# Designing a minibinder against a UPF0102 protein

The target is ADN00_15205, a UPF0102 family protein from Chloroflexota bacteria. The binding site follows a helix near its N-terminus and extends onto nearby strands and a loop.

Target sequence: MKRTKQQTGRIGEQLAADFLTRQGFEIAGRNVRTSSGEIDLLARRGDLLVFVEVKTRTSTRFGFPEEAITPKKMARMMACAEEYLQNHAECDQEWRLDVISILAENSRNDPQIEWFENVFS

The starting binder, a helical miniprotein of 67 residues: PSATYYMGKIIAGLINGADEKDIKKLLKKLVKEHDQEEIDEQFEAAEDILSEKNMEKLKKLYEKVIQ

Here is the predicted structure of the unmutated complex.
């Protein structure tokens, strides 16, 4: 159970990376560690830098990803992004936070990829 | 590249209707660069993600790669 879930999550992260590449993004980082936590994916398209949280689910869908993200989790994601920007980017770097949800709800259908752009808008 | 990298690209290709020769090329690399234990783990995870239809297609293509 633990190993399968962890491997499914890692494949989900690769599926999200491939999805973003098809949208014209370059993958600038994977599982990037900061003192505030880990960034699942870091993607770039032109002057835009996107910090991506990837959620992979193989059970009944529980609604919109925002509903699953607590204020504390959101603050932690923001802190990771700000720390990364301080160490790697110019002062005027355009950036945002996105969530990609991989929903593999049943064996009859292939997974759905849902992309929630700019979740801290 | 990791076994997860190859399987992720294989799964994305299956979902998006990629040419079978491209999927087989990725499968050949997976087999060449990783041991059977790693490959088995990836197929188990793929079964949790792919539809039955695409999982069967994956298995058939894999059989062609390993003869």
């Amino acid at each position: 159970m633990k190993r399968t879930k962890q491997q499914t999550g890692r494949i989900g992260e690769q599926l999200a990376a491939d999805f973003l590449t098809r949208q014209g993004f370059e993958i600038a980082g994977r599982n990037v560690r900061t003192s505030s936590g880990e960034i699942d994916l870091l993607a770039r398209r032109g002057d835009l830098l996107v910090f991506v949280e990837v959620k992979t689910r193989t059970s009944t869908r529980f609604g919109f990803p925002e509903e699953a993200i607590t204020p504390k989790k959101m603050a932690r994601m923001m802190a990771c992004a700000e720390e990364y920007l301080q160490n790697h980017a110019e002062c005027d770097q355009e950036w945002r936070l996105d969530v990609i949800s991989i929903l593999a709800e049943n064996s009859r259908n292939d997974p759905q990829i849902e992309w929630f752009e700019n979740v801290f808008s | 590249p990791s076994a997860t990298y190859y399987m992720g690209k294989i799964i994305a290709g299956l979902i998006n209707g990629a040419d079978e020769k491209d999927i087989k090329k990725l499968l050949k690399k997976l087999v060449k660069e990783h041991d059977q234990e790693e490959i088995d783990e990836q197929f188990e995870a793929a079964e949790d993600i792919l539809s039955e239809k695409n999982m069967e297609k994956l298995k058939k293509l894999y059989e062609k790669v390993i003869q």

The target's helix offers hydrophobic I11 and L15 among polar and charged residues such as Q7, R10, D18 and R22. The loop contributes S107 through P111. Both proteins start with a T4 and an I11, so it pays to note which chain is meant.

Each mutant is made from the best design so far and compared with it. All structures and outcomes here are computational predictions, with no experimental test behind them.

## 1. I49Q

Replacing the binder's I49 with glutamine gives a mutant that ranks far worse than the starting design. From helix 3, the isoleucine nestles against the target's T8, I11 and P111. The mutant cannot be placed reliably on the target, but a likely explanation is that a polar amide sheds water in this largely nonpolar spot and gets little in return.

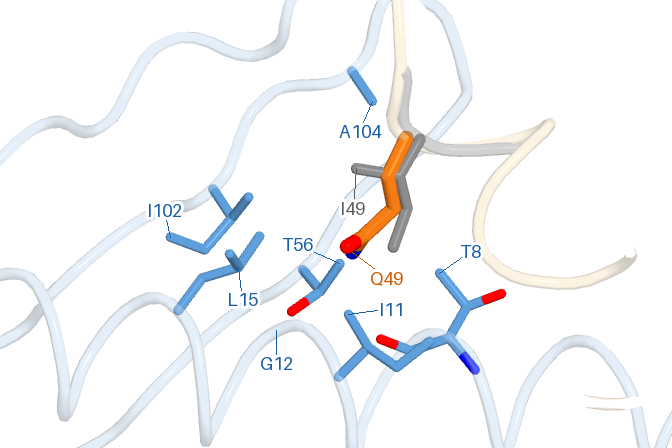
I49Q laid onto the earlier design's pose, with the old side chain gray, the new one orange and target residues, including T8, I11 and L15, blue. These views use one predicted model apiece and draw its polar contacts as dashes; some don't hold up in repeat predictions, and the text doesn't count them.

## 2. K9G

K9G, in the binder's first helix, also ranks far worse. The lysine forms a salt bridge with the target's D18, and with glycine the binding arrangement becomes uncertain. Glycine both removes the charge and tends to destabilize helices, so either effect could be responsible.

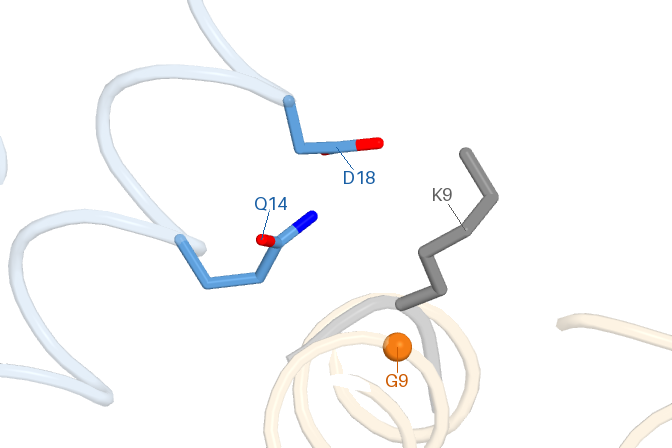
K9G beside the target's Q14 and D18.

## 3. S51D

With S51D, the design ranks far worse. S51 sits in a binder loop, touching the target's N109 and D110 and hydrogen bonding to D110. No dependable complex emerges for the mutant, plausibly because aspartate replaces a hydroxyl donor with a negative charge right next to the target's carboxylate.

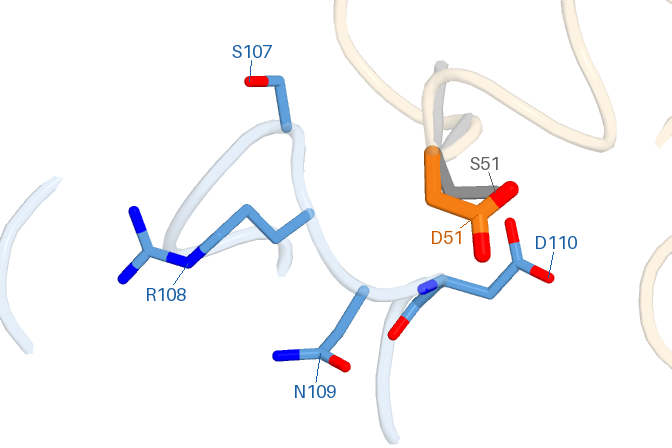
S51D overlaid on the earlier design's pose, with target residues S107 through D110.

## 4. I15R

The I15R mutant ranks far worse, leaving the starting design in place. On binder helix 1, I15 rests against the target's D110 and P111. Arginine might seem a natural partner for D110, yet the mutant has no well-defined placement. The spot probably prefers a compact hydrophobic group against the proline ring.

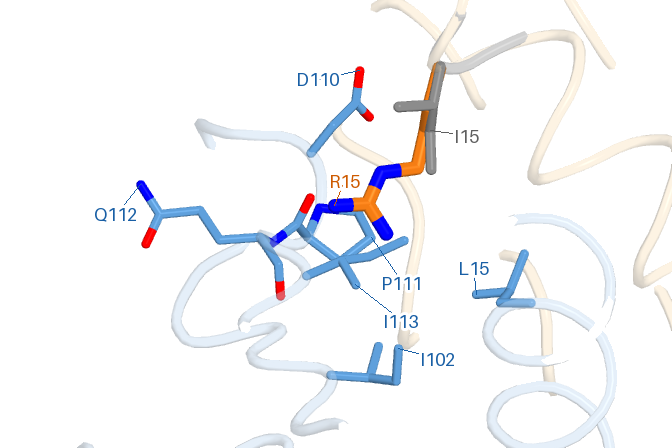
I15R overlaid on the earlier design's pose, near the target's L15, D110 and P111.

## 5. A12S

A12S ranks far better and becomes the best design so far. The alanine, on binder helix 1, lies against the target's D18. Serine keeps that contact and adds a hydrogen bond to the target's R22. The gain likely comes from offering these charged neighbors a polar partner while adding very little bulk.

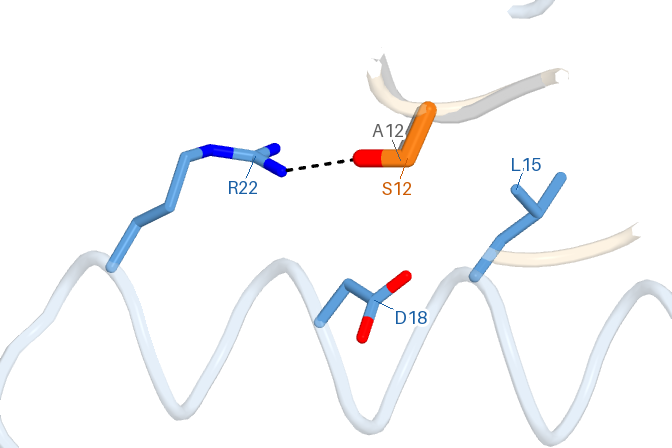
A12S with the target's L15, D18 and R22.

## 6. K9E

Added to the A12S design, K9E ranks worse. The binder's lysine had a salt bridge with target D18, whereas glutamate brings a like charge close to it. A hydrogen bond to target Q14 apparently cannot make up the difference. Together with K9G, this suggests that the positive charge matters.

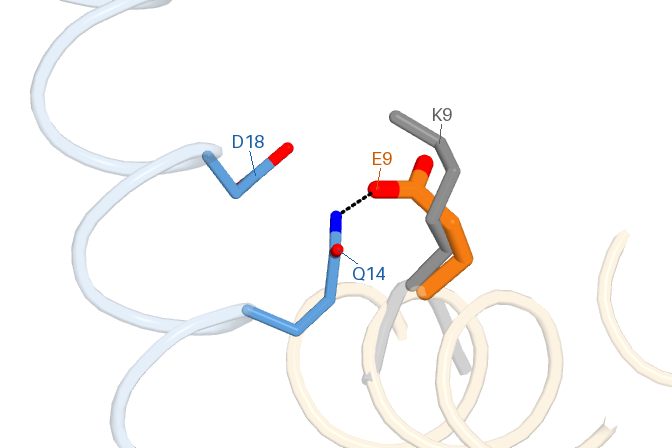
K9E next to target residues Q14 and D18.

## 7. T4S/L30M

The double mutant T4S/L30M ranks far better, and both mutations are carried forward with A12S. On binder helix 1, T4 hydrogen bonds to the target's Q7 and touches its R10 and I11, while serine retains only the R10 contact. Position 30, on binder helix 2, makes no lasting contact with the target as leucine or methionine. The contacts do not explain the gain, and neither mutation can be credited alone.

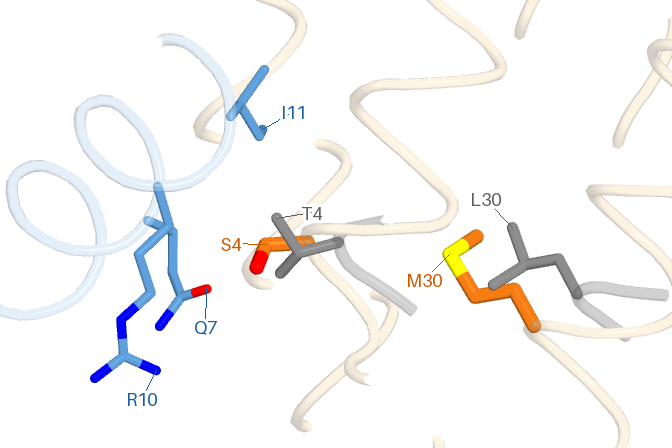
T4S/L30M, shown with the target's Q7, R10 and I11.

## 8. S4A

S4A leaves the ranking about the same, so serine stays. Either residue at this binder position leans against the target's R10. Since alanine is serine without the hydroxyl, that group seems dispensable here, in contrast to position 12.

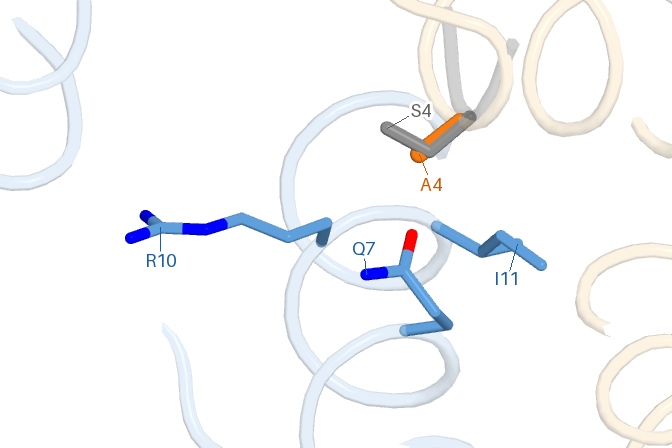
S4A near target residues Q7, R10 and I11.

## 9. Q42M

The Q42M mutant ranks about level with the best design so far and is not kept. On binder helix 3, glutamine hydrogen bonds to the target's Q7, while methionine simply lies against it. The contact between binder I11 and target I11 also disappears. The interface appears able to absorb this trade.

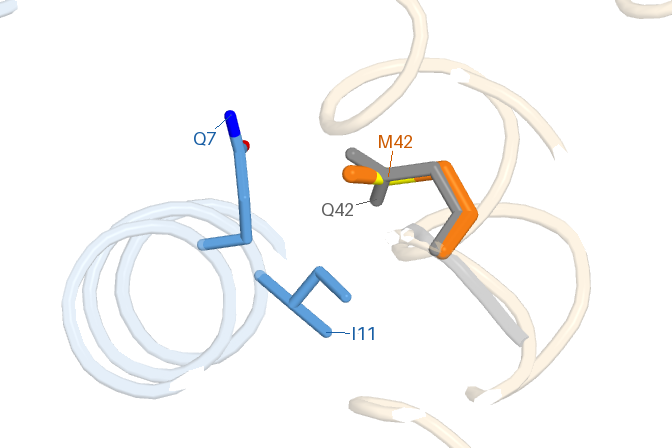
Q42M with the target's Q7 and I11.

## 10. A46F

Swapping the binder's A46 for phenylalanine makes the design rank far worse. This helix 3 alanine only grazes the target's I11, which might suggest a gap to fill. The mutant finds no convincing fit, however, so there is probably too little room for a rigid ring, either at the interface or within the binder.

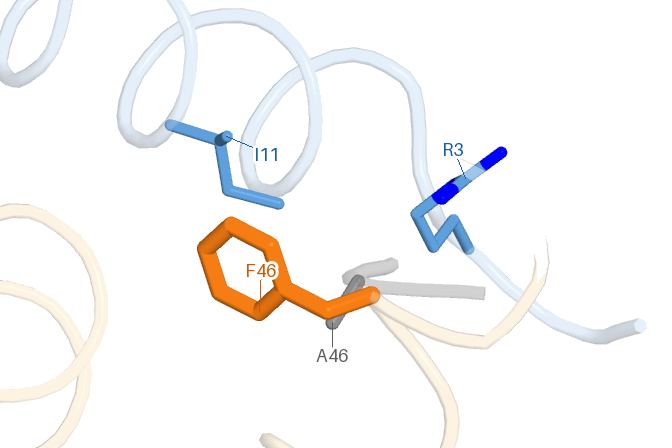
A46F alongside the target's R3 and I11.

## 11. L50I

L50I makes no real difference to the ranking, and leucine is retained. From its binder loop, L50 brushes the target's S107 and D110, while isoleucine brushes N109, D110 and P111. With such faint contacts and equal size, the branching of the side chain seems to matter little.

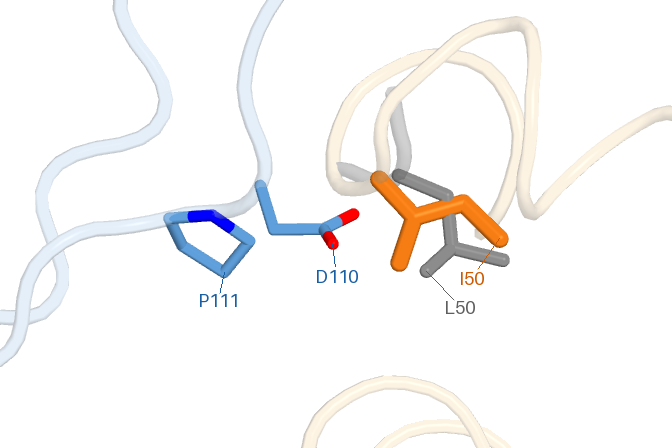
L50I beside target residues D110 and P111.

## 12. S12M

S12M ranks worse. In the best design so far, the binder's S12 hydrogen bonds to the target's D18 and R22. Methionine gives up those bonds and lies against target L15, D18 and F19, while binder I11 loses touch with target I11. Reaching more hydrophobic surface apparently does not compensate, which fits the earlier preference for serine over alanine.

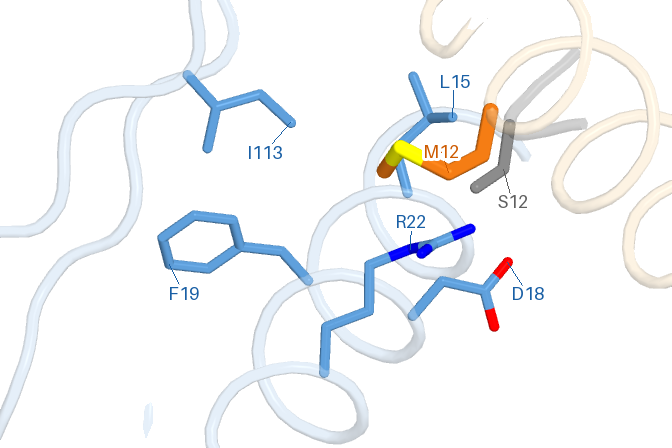
S12M among the target's L15, D18, F19 and R22.

## 13. N54D

Changing N54 to aspartate, on binder helix 4, yields a design that ranks worse. The asparagine's hydrogen bond to target D110 gives way to a close approach of like charges. Binder I15 also loses contact with D110, and binder S51 loses its backbone hydrogen bond to D110 and its contact with target N109. As the side chains are nearly identical in shape, repulsion is the likely cause.

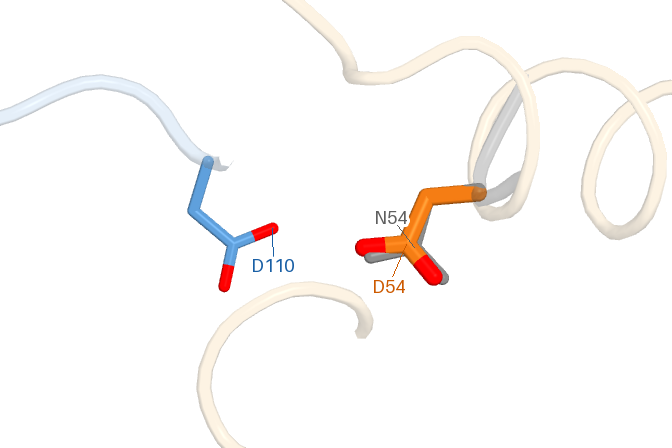
N54D and the target's D110.

## 14. I11F/I49Y

Together, I11F and I49Y rank far worse. The binder's I11, on helix 1, meets the target's I11 and L15, while its I49 meets target T8, I11 and P111. With aromatic rings at both positions, the complex cannot be modelled with confidence. Crowding is plausible, though this mutant cannot show which ring is responsible.

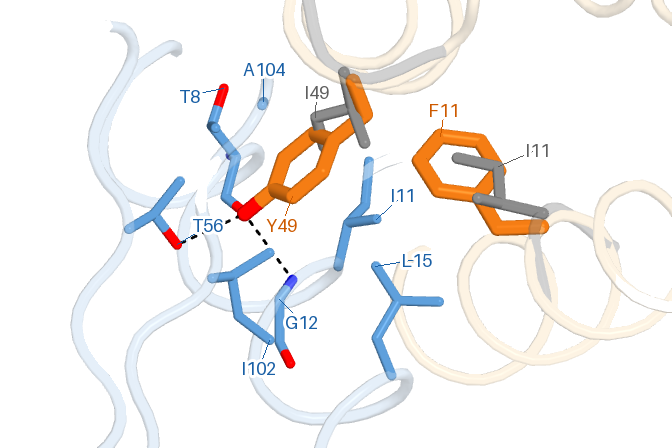
I11F/I49Y with target residues including T8, I11, G12 and L15.

## 15. A45V/I49M

A45V/I49M, a pair on binder helix 3, ranks worse. Valine extends the alanine's contact with target Q7 to T8 and I11. Methionine keeps target I11 and reaches A104, but leaves T8 and P111. Elsewhere, binder I11 parts from target I11, binder I15 parts from P111, and binder E44 loses its hydrogen bond to target T4. The pair may shift how the binder sits, but their effects cannot be separated.

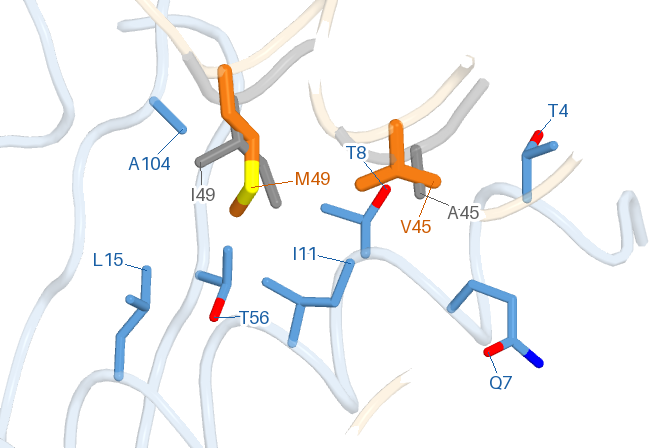
A45V/I49M near the target's Q7, T8, I11 and A104.

## 16. D48A

The ranking is essentially unchanged by D48A, so aspartate remains. On binder helix 3, both residues touch the target's T58. The carboxylate seems to add little, since a methyl group is enough to maintain the contact.

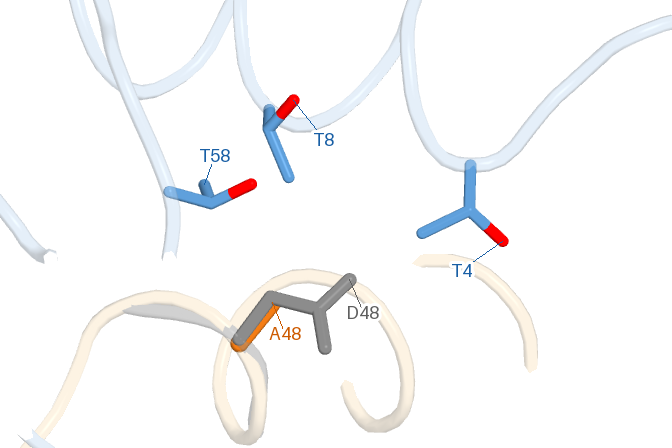
D48A with target residues T4, T8 and T58.

## 17. I49Y

On its own, I49Y ranks far worse. Tyrosine keeps the isoleucine's contacts with target T8, I11 and P111, adds G12, L15, T56 and A104, and hydrogen bonds to the backbone of T8 and G12. Binder D48 also gains a hydrogen bond to T8.

At the target's loop, however, binder S51 no longer nestles against D110, nor binder E52 against S107. The ring may be wedging itself in at the expense of the fit nearby. It is enough to cause a large drop without I11F, whose own effect remains unknown.

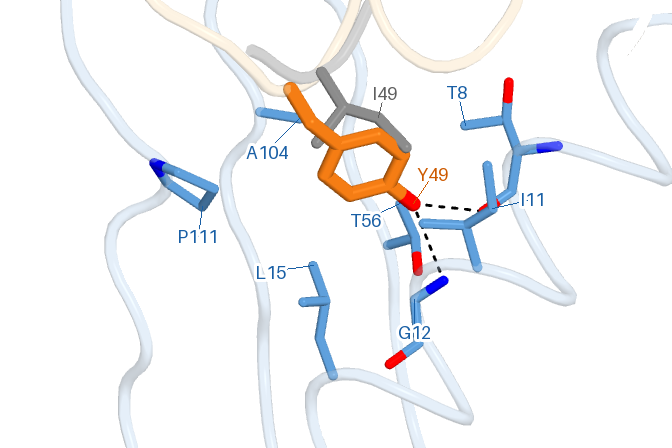
I49Y amid the target's T8, I11, G12, L15, T56, A104 and P111.

## 18. I11T/A45D

The combination I11T/A45D ranks far worse. Beforehand, binder I11 touches the target's I11 and L15, and binder A45 touches its Q7. Afterward, the binder's position is too uncertain to read contacts from. Threonine offers less hydrophobic surface and aspartate may bring a charge into a close-fitting spot, so either or both could be at fault.

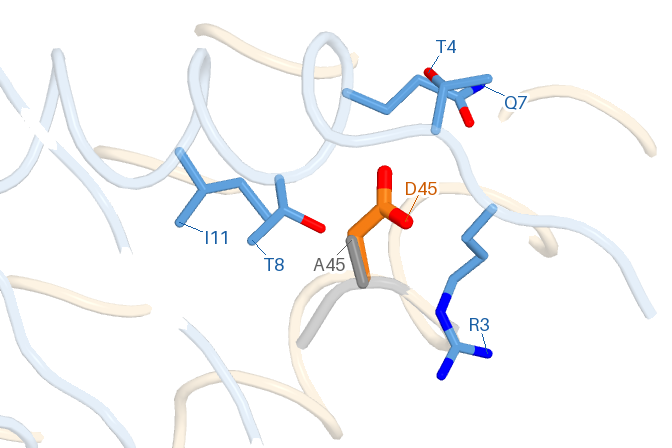
A45D with the target's R3, T4, Q7, T8 and I11.

## What this target wants from a binder

The best design overall is T4S/A12S/L30M. It ranks far better than the start, and its interface is predicted with confidence.

Final sequence: PSASYYMGKIISGLINGADEKDIKKLLKKMVKEHDQEEIDEQFEAAEDILSEKNMEKLKKLYEKVIQ

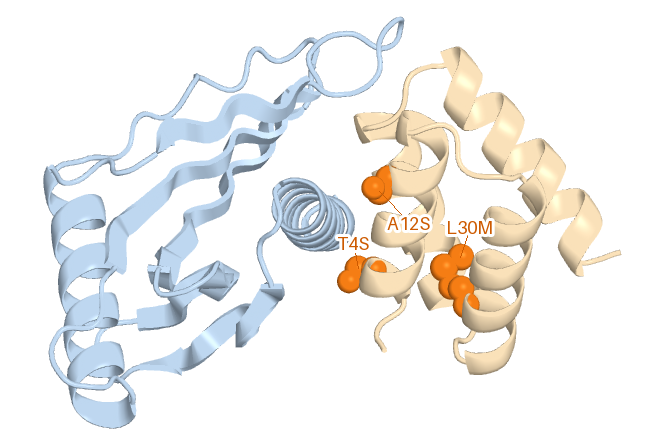
The whole final complex, with the target pale blue, the binder pale orange and the side chains changed by T4S/A12S/L30M as orange spheres.

The predictions favor a center of medium-sized aliphatic side chains. The binder's I11, I15 and I49 cover a patch formed by the target's I11, L15 and P111. The evidence is strongest at position 49, where both polar glutamine and bulky tyrosine rank far worse than isoleucine, despite tyrosine's added contacts. Position 15 prefers isoleucine to arginine, while binder I11 is only ever changed alongside another residue.

Around that center, the favored residues complement the target's charges. Binder position 9 does best with a positive side chain facing target D18, and position 12 with a small hydroxyl reaching D18 and R22. Target D110 is best met by neutral hydrogen bond donors, the binder's S51 and N54. The modelled interface also includes salt bridges from binder E37 and E41 to target R3, and hydrogen bonds from binder E52 to target S107, though no mutant changes those residues.

Binder positions 4, 42, 48 and 50 tolerate the single substitutions tried. T4S and L30M are supported only as a pair, and alanine remains the safest choice at 45 and 46. For predicted binding, the things to avoid are negative charge beside the target's D18 or D110, polar or charged groups against its hydrophobic patch, and aromatic bulk at binder positions 46 and 49.